Q: The target is a gene transfer agent family protein from Asticcacaulis: MSASDTPLINKARGEVVACIGGKDLRLCVTLKALAELETHFDVTGFEALAAKLATMGAKDVWAVLKALVLDEIELPVLHISLAEAIEAIVAAFRAMNDD

The starting antibody Fv, numbered sequentially along each chain, is: VH: QVQLVQSGAEVKKPGASVKVSCKASGYNFETGVIHWVRQAPGQGLEWMGWIFPLAGTTNYAQKVQGRVTMTADTSTSTAYMDLRSLRSDDTAVYYCARNLYIVGLDVWGQGTTVTVSS VL: DIVMTQTPLSLSVTPGQPASISCKSSQSLLDKLGNTYLYWYLQKPGQPPQLLIYEVSNRASGVPDRFSGSGSGTDFTLKISRVEAEDVGIYYCMQGHGGTGTFGQGTKVEIK

Modelled complex:
């Protein structure tokens, strides 16, 4: 498998690619992801969710990243830096607003 | 190199307003939360609030709620803190600081001295 | 509002000796998932504050290993195993629980 292969994504749906733990993964803020995040943070609506994202702790970062990744992969087995995770999360939420 | 550069010192009279700017460089401005923290002469640090530039979301300390507005202009990578109805006890050095979530306030501006005197 | 109480407010330390600073919060800084929103900052004379410790015990980049943080719930401690001249300044704990912030009063550390 070539290290240069980038997953195909549907940018119109707000999908993005992020390099996480040495792998290019597809992320998207789907309706399912939003529902999972609203449950995780115990909030309703995007404005309240955004406030929680602004103040998330270390364990929140993992939960948010897991909710956004479209690929079926075990995130705990990847060698993921915190900076990679945060950049990926922000990119996905930015892409949701661009369309 | 990540930097936060703040606007210059201000001298104001009671009842006036002040708007301090904080220009960010060296990172994607939308990825970090900008906090505002002030320090009166000889006193400790006092948290004022934050703005999340990605969403435009804010949260203000109760002590300044109703008198402060925090904004961000993503096209210029600049955050602003506007404090209205100034009082002499608002005399302080005002800092902006970037919060990278779990990491905390990892980069600080140089500070802006605001003096409120009659 | 969460109140953060530091003790002592001032320390005078012989170079090479340890120092310990206590920080107590008026309510638990632990959330449902086990995140604990407790941070330590150092403000050296004439400088803006700088981050030392995040989430109780994690050293920020470039912070020497003589600094360590510990604690849980409402009781937290910053330790300096051997104080050096460059460690002089005011140390602040800060809470970030619930999307708000509060600093402790500060602890001034100086060399005698």
């Amino acid at each position: 498998m070539s290290a240069s292969d980038t997953p195909l994504i549907n940018k119109a749906r707000g999908e993005v690619v992020a390099c996480i733990g040495g792998k290019d993964l597809r992320l998207c803020v789907t309706l399912k992801a939003l529902a999972e995040l609203e449950t995780h943070f115990d909030v309703t609506g995007f404005e309240a969710l955004a406030a929680k994202l602004a103040t998330m702790g270390a364990k929140d970062v993992w939960a948010v990243l897991k909710a956004l990744v479209l690929d079926e992969i075990e995130l705990p087995v990847l060698h993921i830096s915190l900076a990679e995770a945060i950049e990926a999360i922000v990119a996905a939420f930015r892409a949701m607003n661009d369309d | 190199q990540v930097q936060l550069v703040q606007s210059g010192a201000e001298v104001k009279k009671p009842g006036a307003s002040v708007k301090v700017s904080c220009k960010a460089s060296g990172y994607n401005f939308e990825t970090g939360v900008i906090h505002w923290v002030r320090q009166a002469p000889g006193q400790g640090l006092e948290w004022m609030g934050w703005i999340f530039p990605l969403a435009g979301t804010t949260n203000y300390a109760q002590k300044v709620q109703g008198r402060v507005t925090m904004t961000a202009d993503t096209s210029t990578s600049t955050a602003y803190m506007d404090l209205r109805s100034l009082r002499s006890d608002d005399t302080a050095v005002y800092y902006c600081a970037r919060n990278l979530y779990i990491v905390g306030l990892d980069v600080w501006g140089q500070g802006t001295t605001v003096t409120v005197s009659s | 509002d969460i109140v953060m109480t530091q003790t002592p407010l001032s320390l005078s330390v012989t170079p090479g000796q340890p120092a310990s600073i206590s920080c107590k919060s008026s309510q638990s800084l632990l959330d449902k998932l086990g995140n604990t929103y407790l941070y330590w900052y150092l403000q050296k004379p004439g400088q803006p504050p700088q981050l030392l410790i995040y989430e109780v015990s994690n050293r920020a980049s470039g912070v020497p290993d003589r600094f360590s943080g510990s604690g849980s719930g409402t009781d937290f401690t910053l330790k300096i195993s051997r104080v050096e001249a460059e460690d002089v300044g005011i140390y602040y704990c800060m809470q970030g629980h619930g999307g708000t912030g509060t600093f402790g009063q500060g602890t001034k550390v100086e060399i005698k």

A: All structures and outcomes here are a model's predictions, untested by experiment.

Q: The first candidate pairs VH W50P with VL G34Q. The tryptophan rests on target A51, A54 and T55, and the glycine grazes target K59. How does it fare?

A: It ranks worse than the start, our baseline, and the model cannot place it reliably. Losing the broad ring against the target helix may hurt, but neither mutation is isolated.

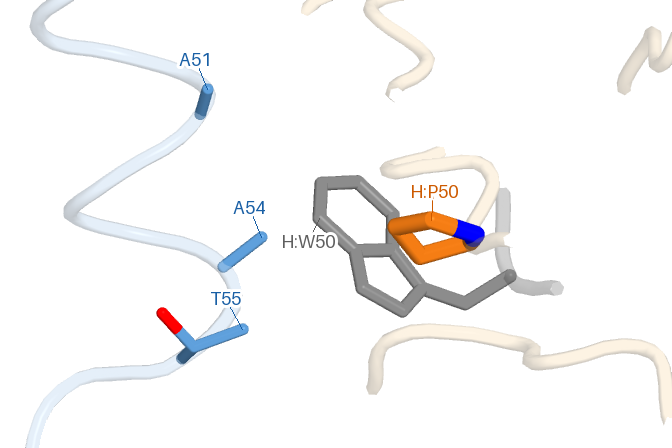
VH W50P, old side chain gray and new orange, beside target A51, A54 and T55 in blue. In every panel, a dashed line is a polar contact in that particular model; the text follows the consensus of the predictions, so the two can differ.

Q: What about VH T57R with VL N35F? The threonine touches target A51. The asparagine lies against target G57 and hydrogen-bonds to D60 and the backbone of A58 and K59.

A: Predicted binding is reduced, and the pose is uncertain. Phenylalanine cannot supply the amide's hydrogen bonds, which may contribute.

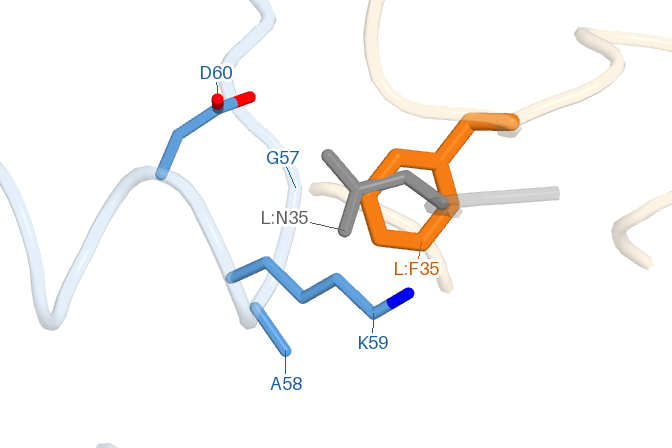
VL N35F beside target G57, A58, K59 and D60.

Q: And VH T31N with VL G99H, where threonine meets target V90 and glycine skims target T55?

A: This pair comes out behind in the prediction. Without a dependable pose, contacts cannot explain why.

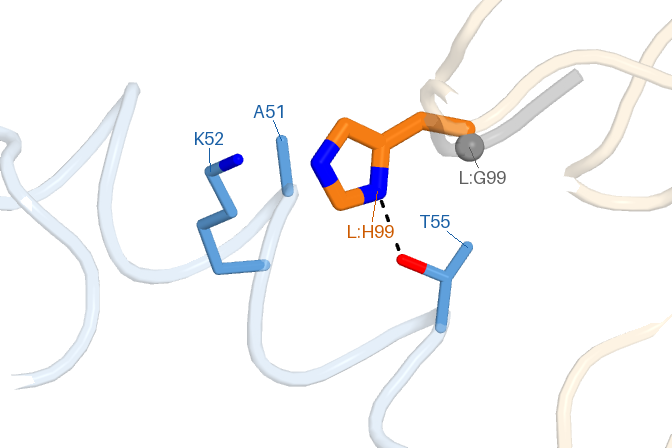
VL G99H near target A51, K52 and T55.

Q: VH L100 brushes target I86, and VL E55 hydrogen-bonds to the backbone of target A58. What do VH L100T and VL E55M do?

A: Computed binding goes down, with no trustworthy pose. Methionine would forfeit that hydrogen bond, though either mutation could be responsible.

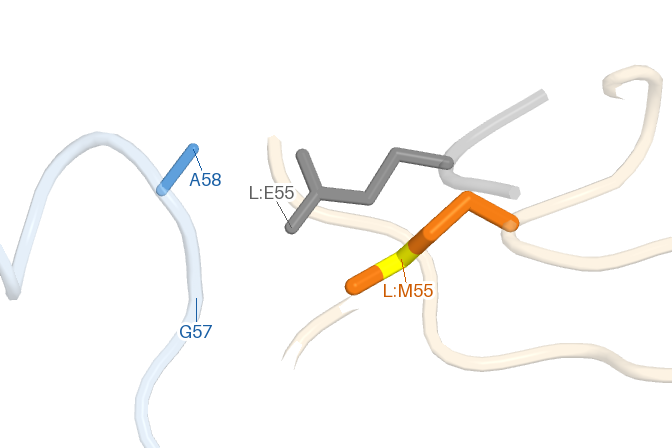
VL E55M beside target G57 and A58.

Q: Next is VH W50H with VH I102Q, replacing the tryptophan on the helix and an isoleucine touching target G57, A58, V61 and L82.

A: By the model, it is less likely to bind. Its placement is unclear, but making two hydrophobic contacts more polar is a plausible cost.

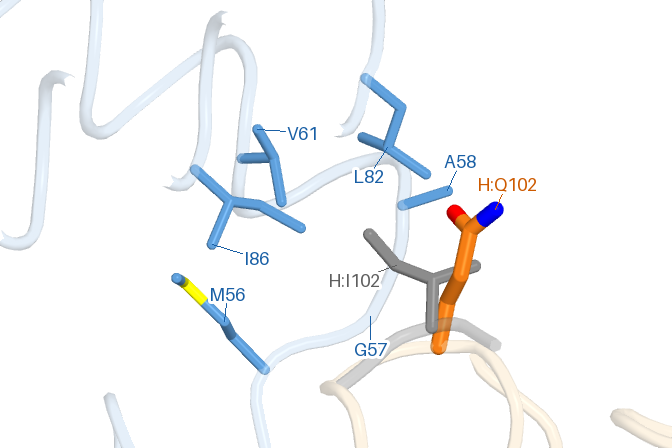
VH I102Q among target G57, A58, V61 and L82.

Q: What if VL N35R alone replaces the asparagine bonded to target A58, K59 and D60?

A: It ranks worse and yields no reliable pose. Arginine could in principle pair with target D60, so fit and hydrogen-bond geometry probably matter more here than charge.

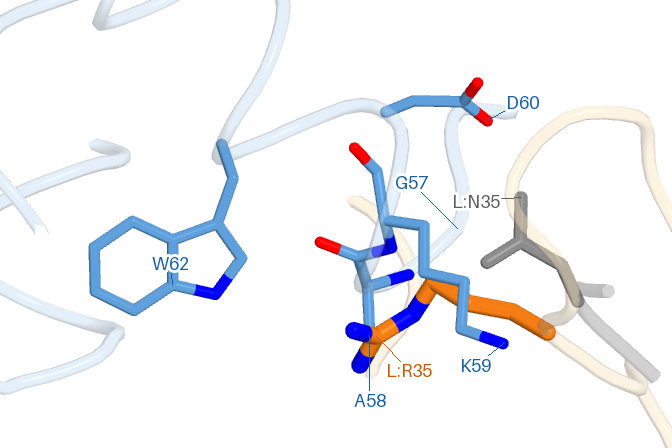
VL N35R, laid onto the earlier design's pose, near target A58, K59, D60 and W62.

Q: And VL N35S at that site, together with VL D31E, where aspartate sits near the similarly charged target D60?

A: Predicted binding falls, again without a clear pose, so the start remains the baseline. Serine may be too short for asparagine's bonds, while glutamate keeps the negative charge.

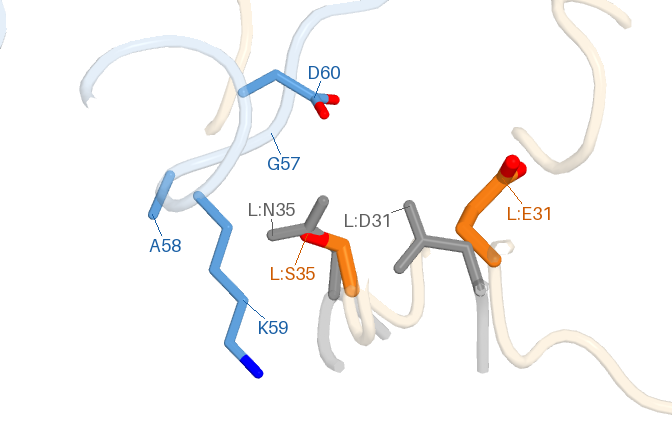
VL N35S and VL D31E beside target G57, A58, K59 and D60.

Q: VL L33 leans on target H40, and its backbone hydrogen-bonds to target K59. What happens with VL L33H?

A: It ranks far better and becomes the baseline. Histidine still lies against target H40 and hydrogen-bonds to that residue's backbone and to D60, in place of the K59 bond. Elsewhere, VL Y37 gains a bond to the target G57 backbone, and VL K32 loses its salt bridge to target D42. A ring that both packs and hydrogen-bonds seems to suit this polar patch.

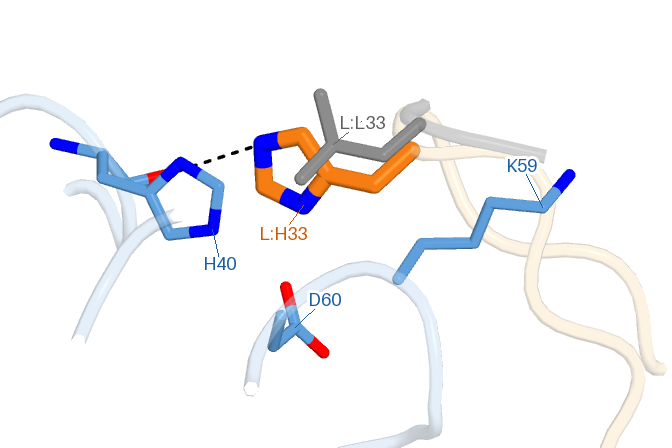
VL L33H beside target H40, K59 and D60.

Q: VL H33Y with VL Y37F changes that histidine and the tyrosine touching and bonding to target G57. What follows?

A: Predicted binding is essentially unchanged, and the baseline stays. VL Y33 hydrogen-bonds to the backbone of target H40 and F41 and contacts both, plus D60. VL F37 rests on target M56 and G57. The lost hydrogen bonds to target D60 and G57 appear dispensable or compensated.

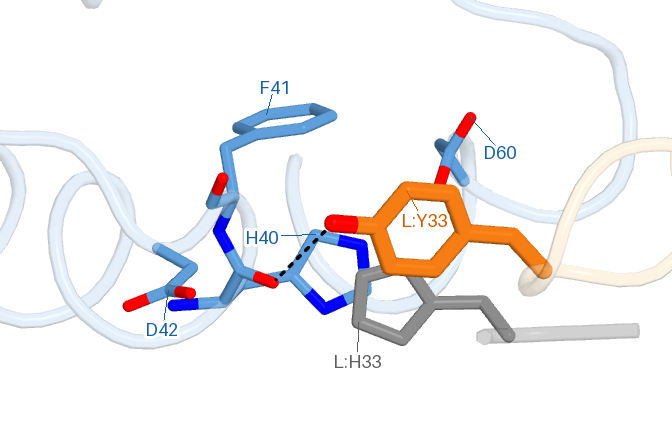
VL H33Y beside target H40, F41, D42 and D60.

Q: VL K32 now only grazes target H40 and D42. Does VL K32N matter?

A: It ranks about level and is not kept. Asparagine makes no lasting contact, suggesting this position now contributes little.

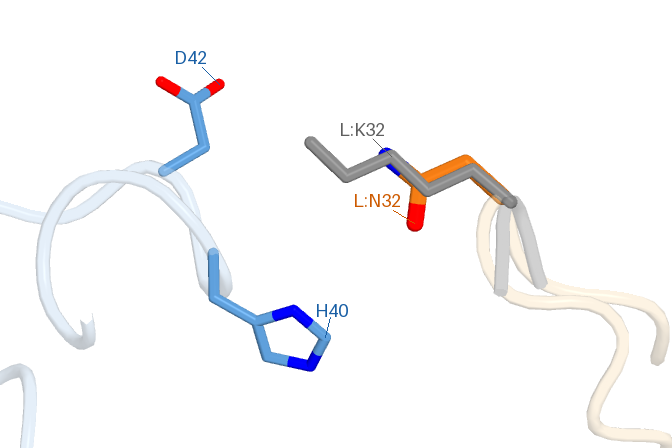
VL K32N near target H40 and D42.

Q: How about VH N28I, replacing an asparagine that hydrogen-bonds to target R94?

A: Computed binding holds steady. Isoleucine lies against target R94, perhaps trading the bond for comparable packing.

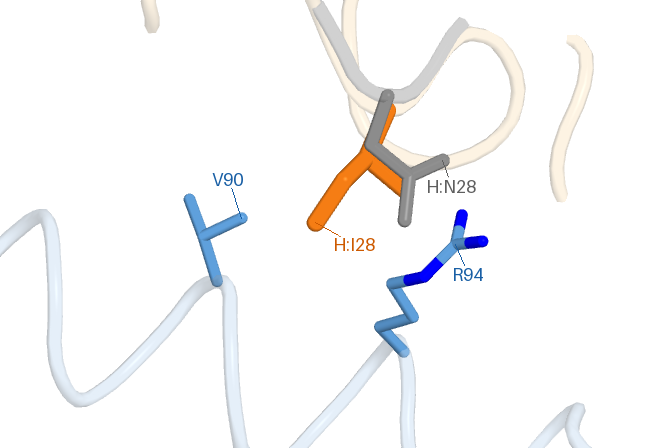
VH N28I near target V90 and R94, with the old binder laid onto the new pose.

Q: And VH N28R, replacing the same asparagine?

A: It also roughly ties in the prediction, so asparagine stays. Arginine forms a salt bridge with target E87 but approaches the positive R94, and the effects may cancel.

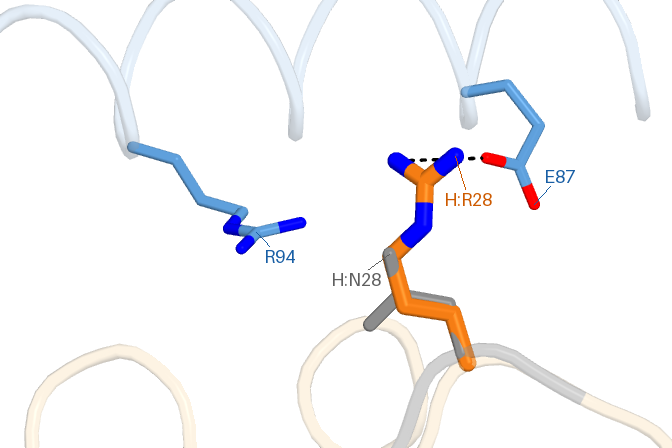
VH N28R beside target E87 and R94.

Q: What about VL H33Y with VL Y37R? The histidine bonds to target H40 and D60, the tyrosine to target G57.

A: That candidate ranks worse. VL Y33 keeps the packing and backbone bond at target H40, while VL R37 bonds to the target T55 backbone and forms a salt bridge with D60. Since VL H33Y is tolerated alongside VL F37, arginine is the likely liability, perhaps because it gives up aromatic packing on target G57.

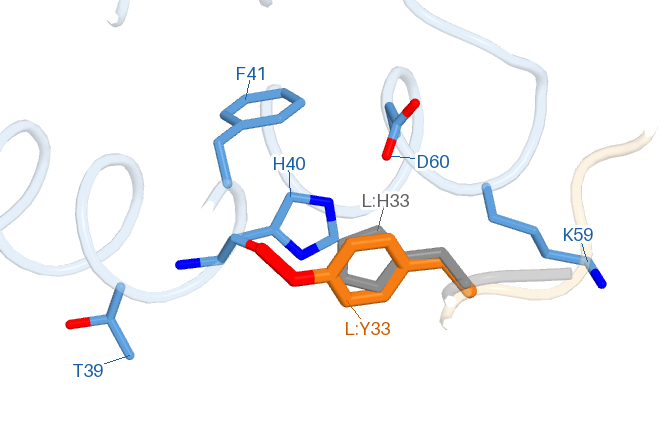
VL H33Y beside target H40, F41, K59 and D60.

Q: VH T31 touches target V90, and VH Y101 contacts target M56, I86 and V90. How do VH T31A and VH Y101I fare?

A: Predicted binding is improved, and both enter the baseline. Alanine retains target V90, and isoleucine retains M56 and I86. Smaller, nonpolar side chains may fit this hydrophobic surface better, though neither mutation can take the credit alone.

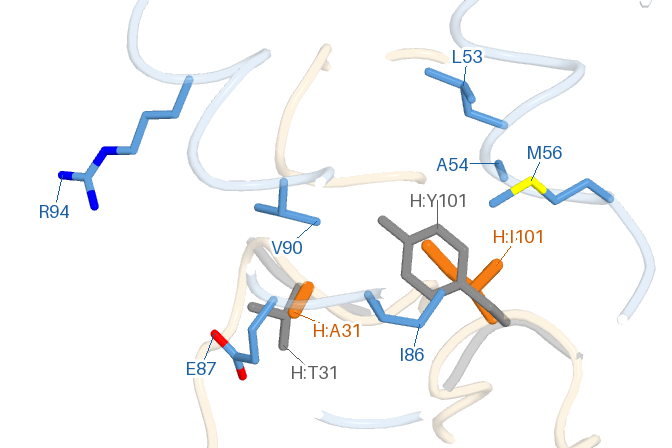
VH Y101I and VH T31A near target M56, I86 and V90.

Q: Next come VH E30D and VH I102D. The glutamate packs and forms a salt bridge with target R94; the isoleucine meets target G57, A58, V61 and L82.

A: Computed binding drops. VH D30 keeps the salt bridge. VH D102 touches target G57 and A58 and bonds to the latter's backbone, but loses V61 and L82. VL N35 also stops packing against target K59. Putting a charge beside hydrophobic residues may be the cost.

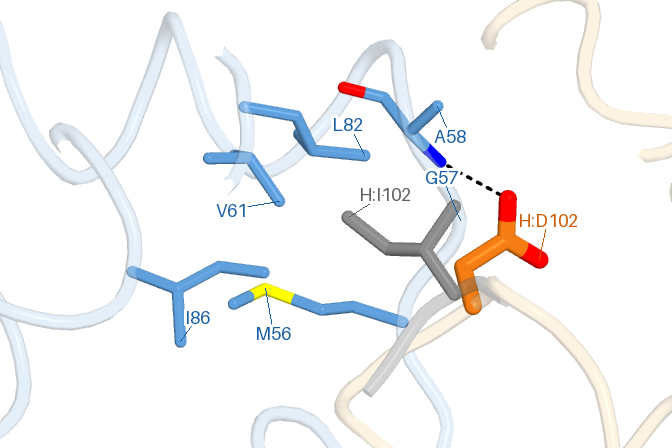
VH I102D among target G57, A58, V61 and L82.

Q: What of VH A31I with VH T57Y, where alanine contacts target V90 and threonine target A51?

A: It comes out far behind in the prediction. Both contacts persist, with isoleucine adding target E87 and tyrosine adding target E47 and A50. These contacts do not explain the fall, though crowding against the helices is possible.

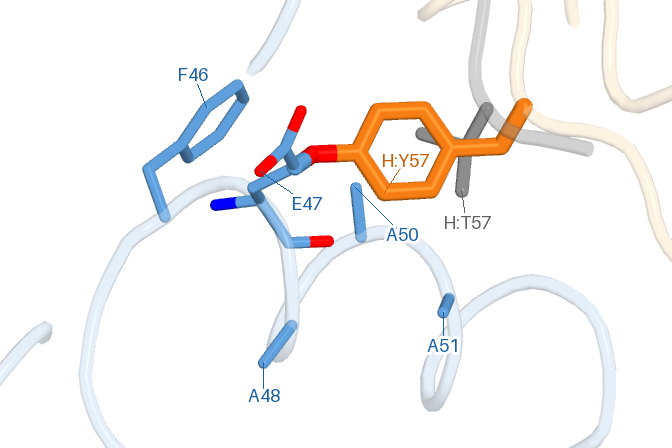
VH T57Y beside target E47, A50 and A51.

Q: And VH E30Y with VH I102G, replacing the glutamate paired with target R94 and the isoleucine reaching target V61 and L82?

A: By the model, this candidate is more likely to bind, and it becomes the baseline. Tyrosine rests on target R94 without a salt bridge, glycine only skims target M56, G57, A58 and L82, and VH L54 gains contact with target F93. The ring may suit arginine's flat face, or glycine may let the loop settle; the effects cannot be separated.

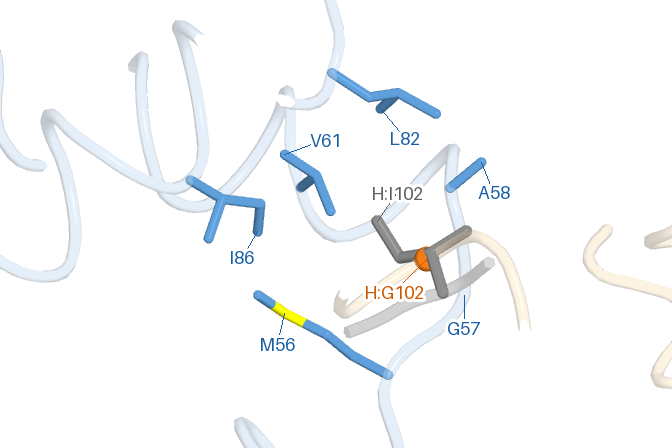
VH I102G near target M56, G57, A58 and L82.

Q: Which design ranks best overall?

A: The one carrying VL L33H and VH E30Y, T31A, Y101I and I102G. It ranks far better than the start and has a confidently predicted interface: VH: QVQLVQSGAEVKKPGASVKVSCKASGYNFYAGVIHWVRQAPGQGLEWMGWIFPLAGTTNYAQKVQGRVTMTADTSTSTAYMDLRSLRSDDTAVYYCARNLIGVGLDVWGQGTTVTVSS VL: DIVMTQTPLSLSVTPGQPASISCKSSQSLLDKHGNTYLYWYLQKPGQPPQLLIYEVSNRASGVPDRFSGSGSGTDFTLKISRVEAEDVGIYYCMQGHGGTGTFGQGTKVEIK

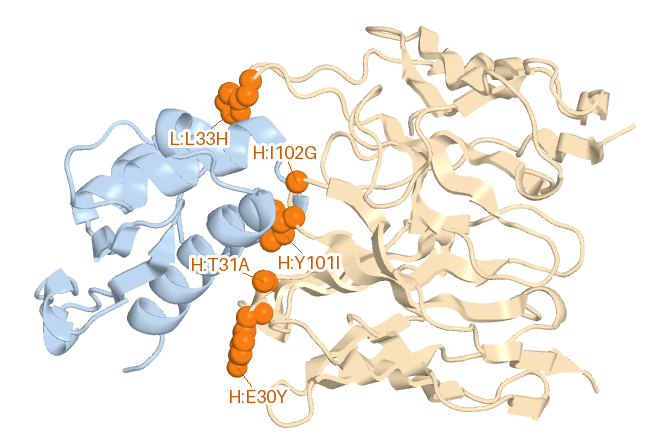
The final complex, target pale blue and binder pale orange, with side chains that differ from the start as orange spheres.

Q: So what does this target want from a binder?

A: Around target H40 and G57 to D60, the predictions favor packing combined with hydrogen bonds, many to backbone. That means a hydrogen-bonding ring such as histidine at VL 33, asparagine at VL 35 and an aromatic at VL 37, with VL E55 retained.

Along the target helices, they favor hydrophobic contact: VH W50 and F52 around target A54, VH L54 on target F93 and R94, and VH I101 on target M56 and I86. Compact VH A31 with I101, and VH Y30 with G102, are supported only as pairs. VH 28 and VL 32 tolerate the changes tried.

The predictions disfavor replacing VL N35 or putting arginine at VL 37. On weaker evidence from paired mutations, they also disfavor losing VH W50, polar side chains at VH 102 and bulk at VH 31 and 57. An added salt bridge or contact does not by itself ensure better predicted binding.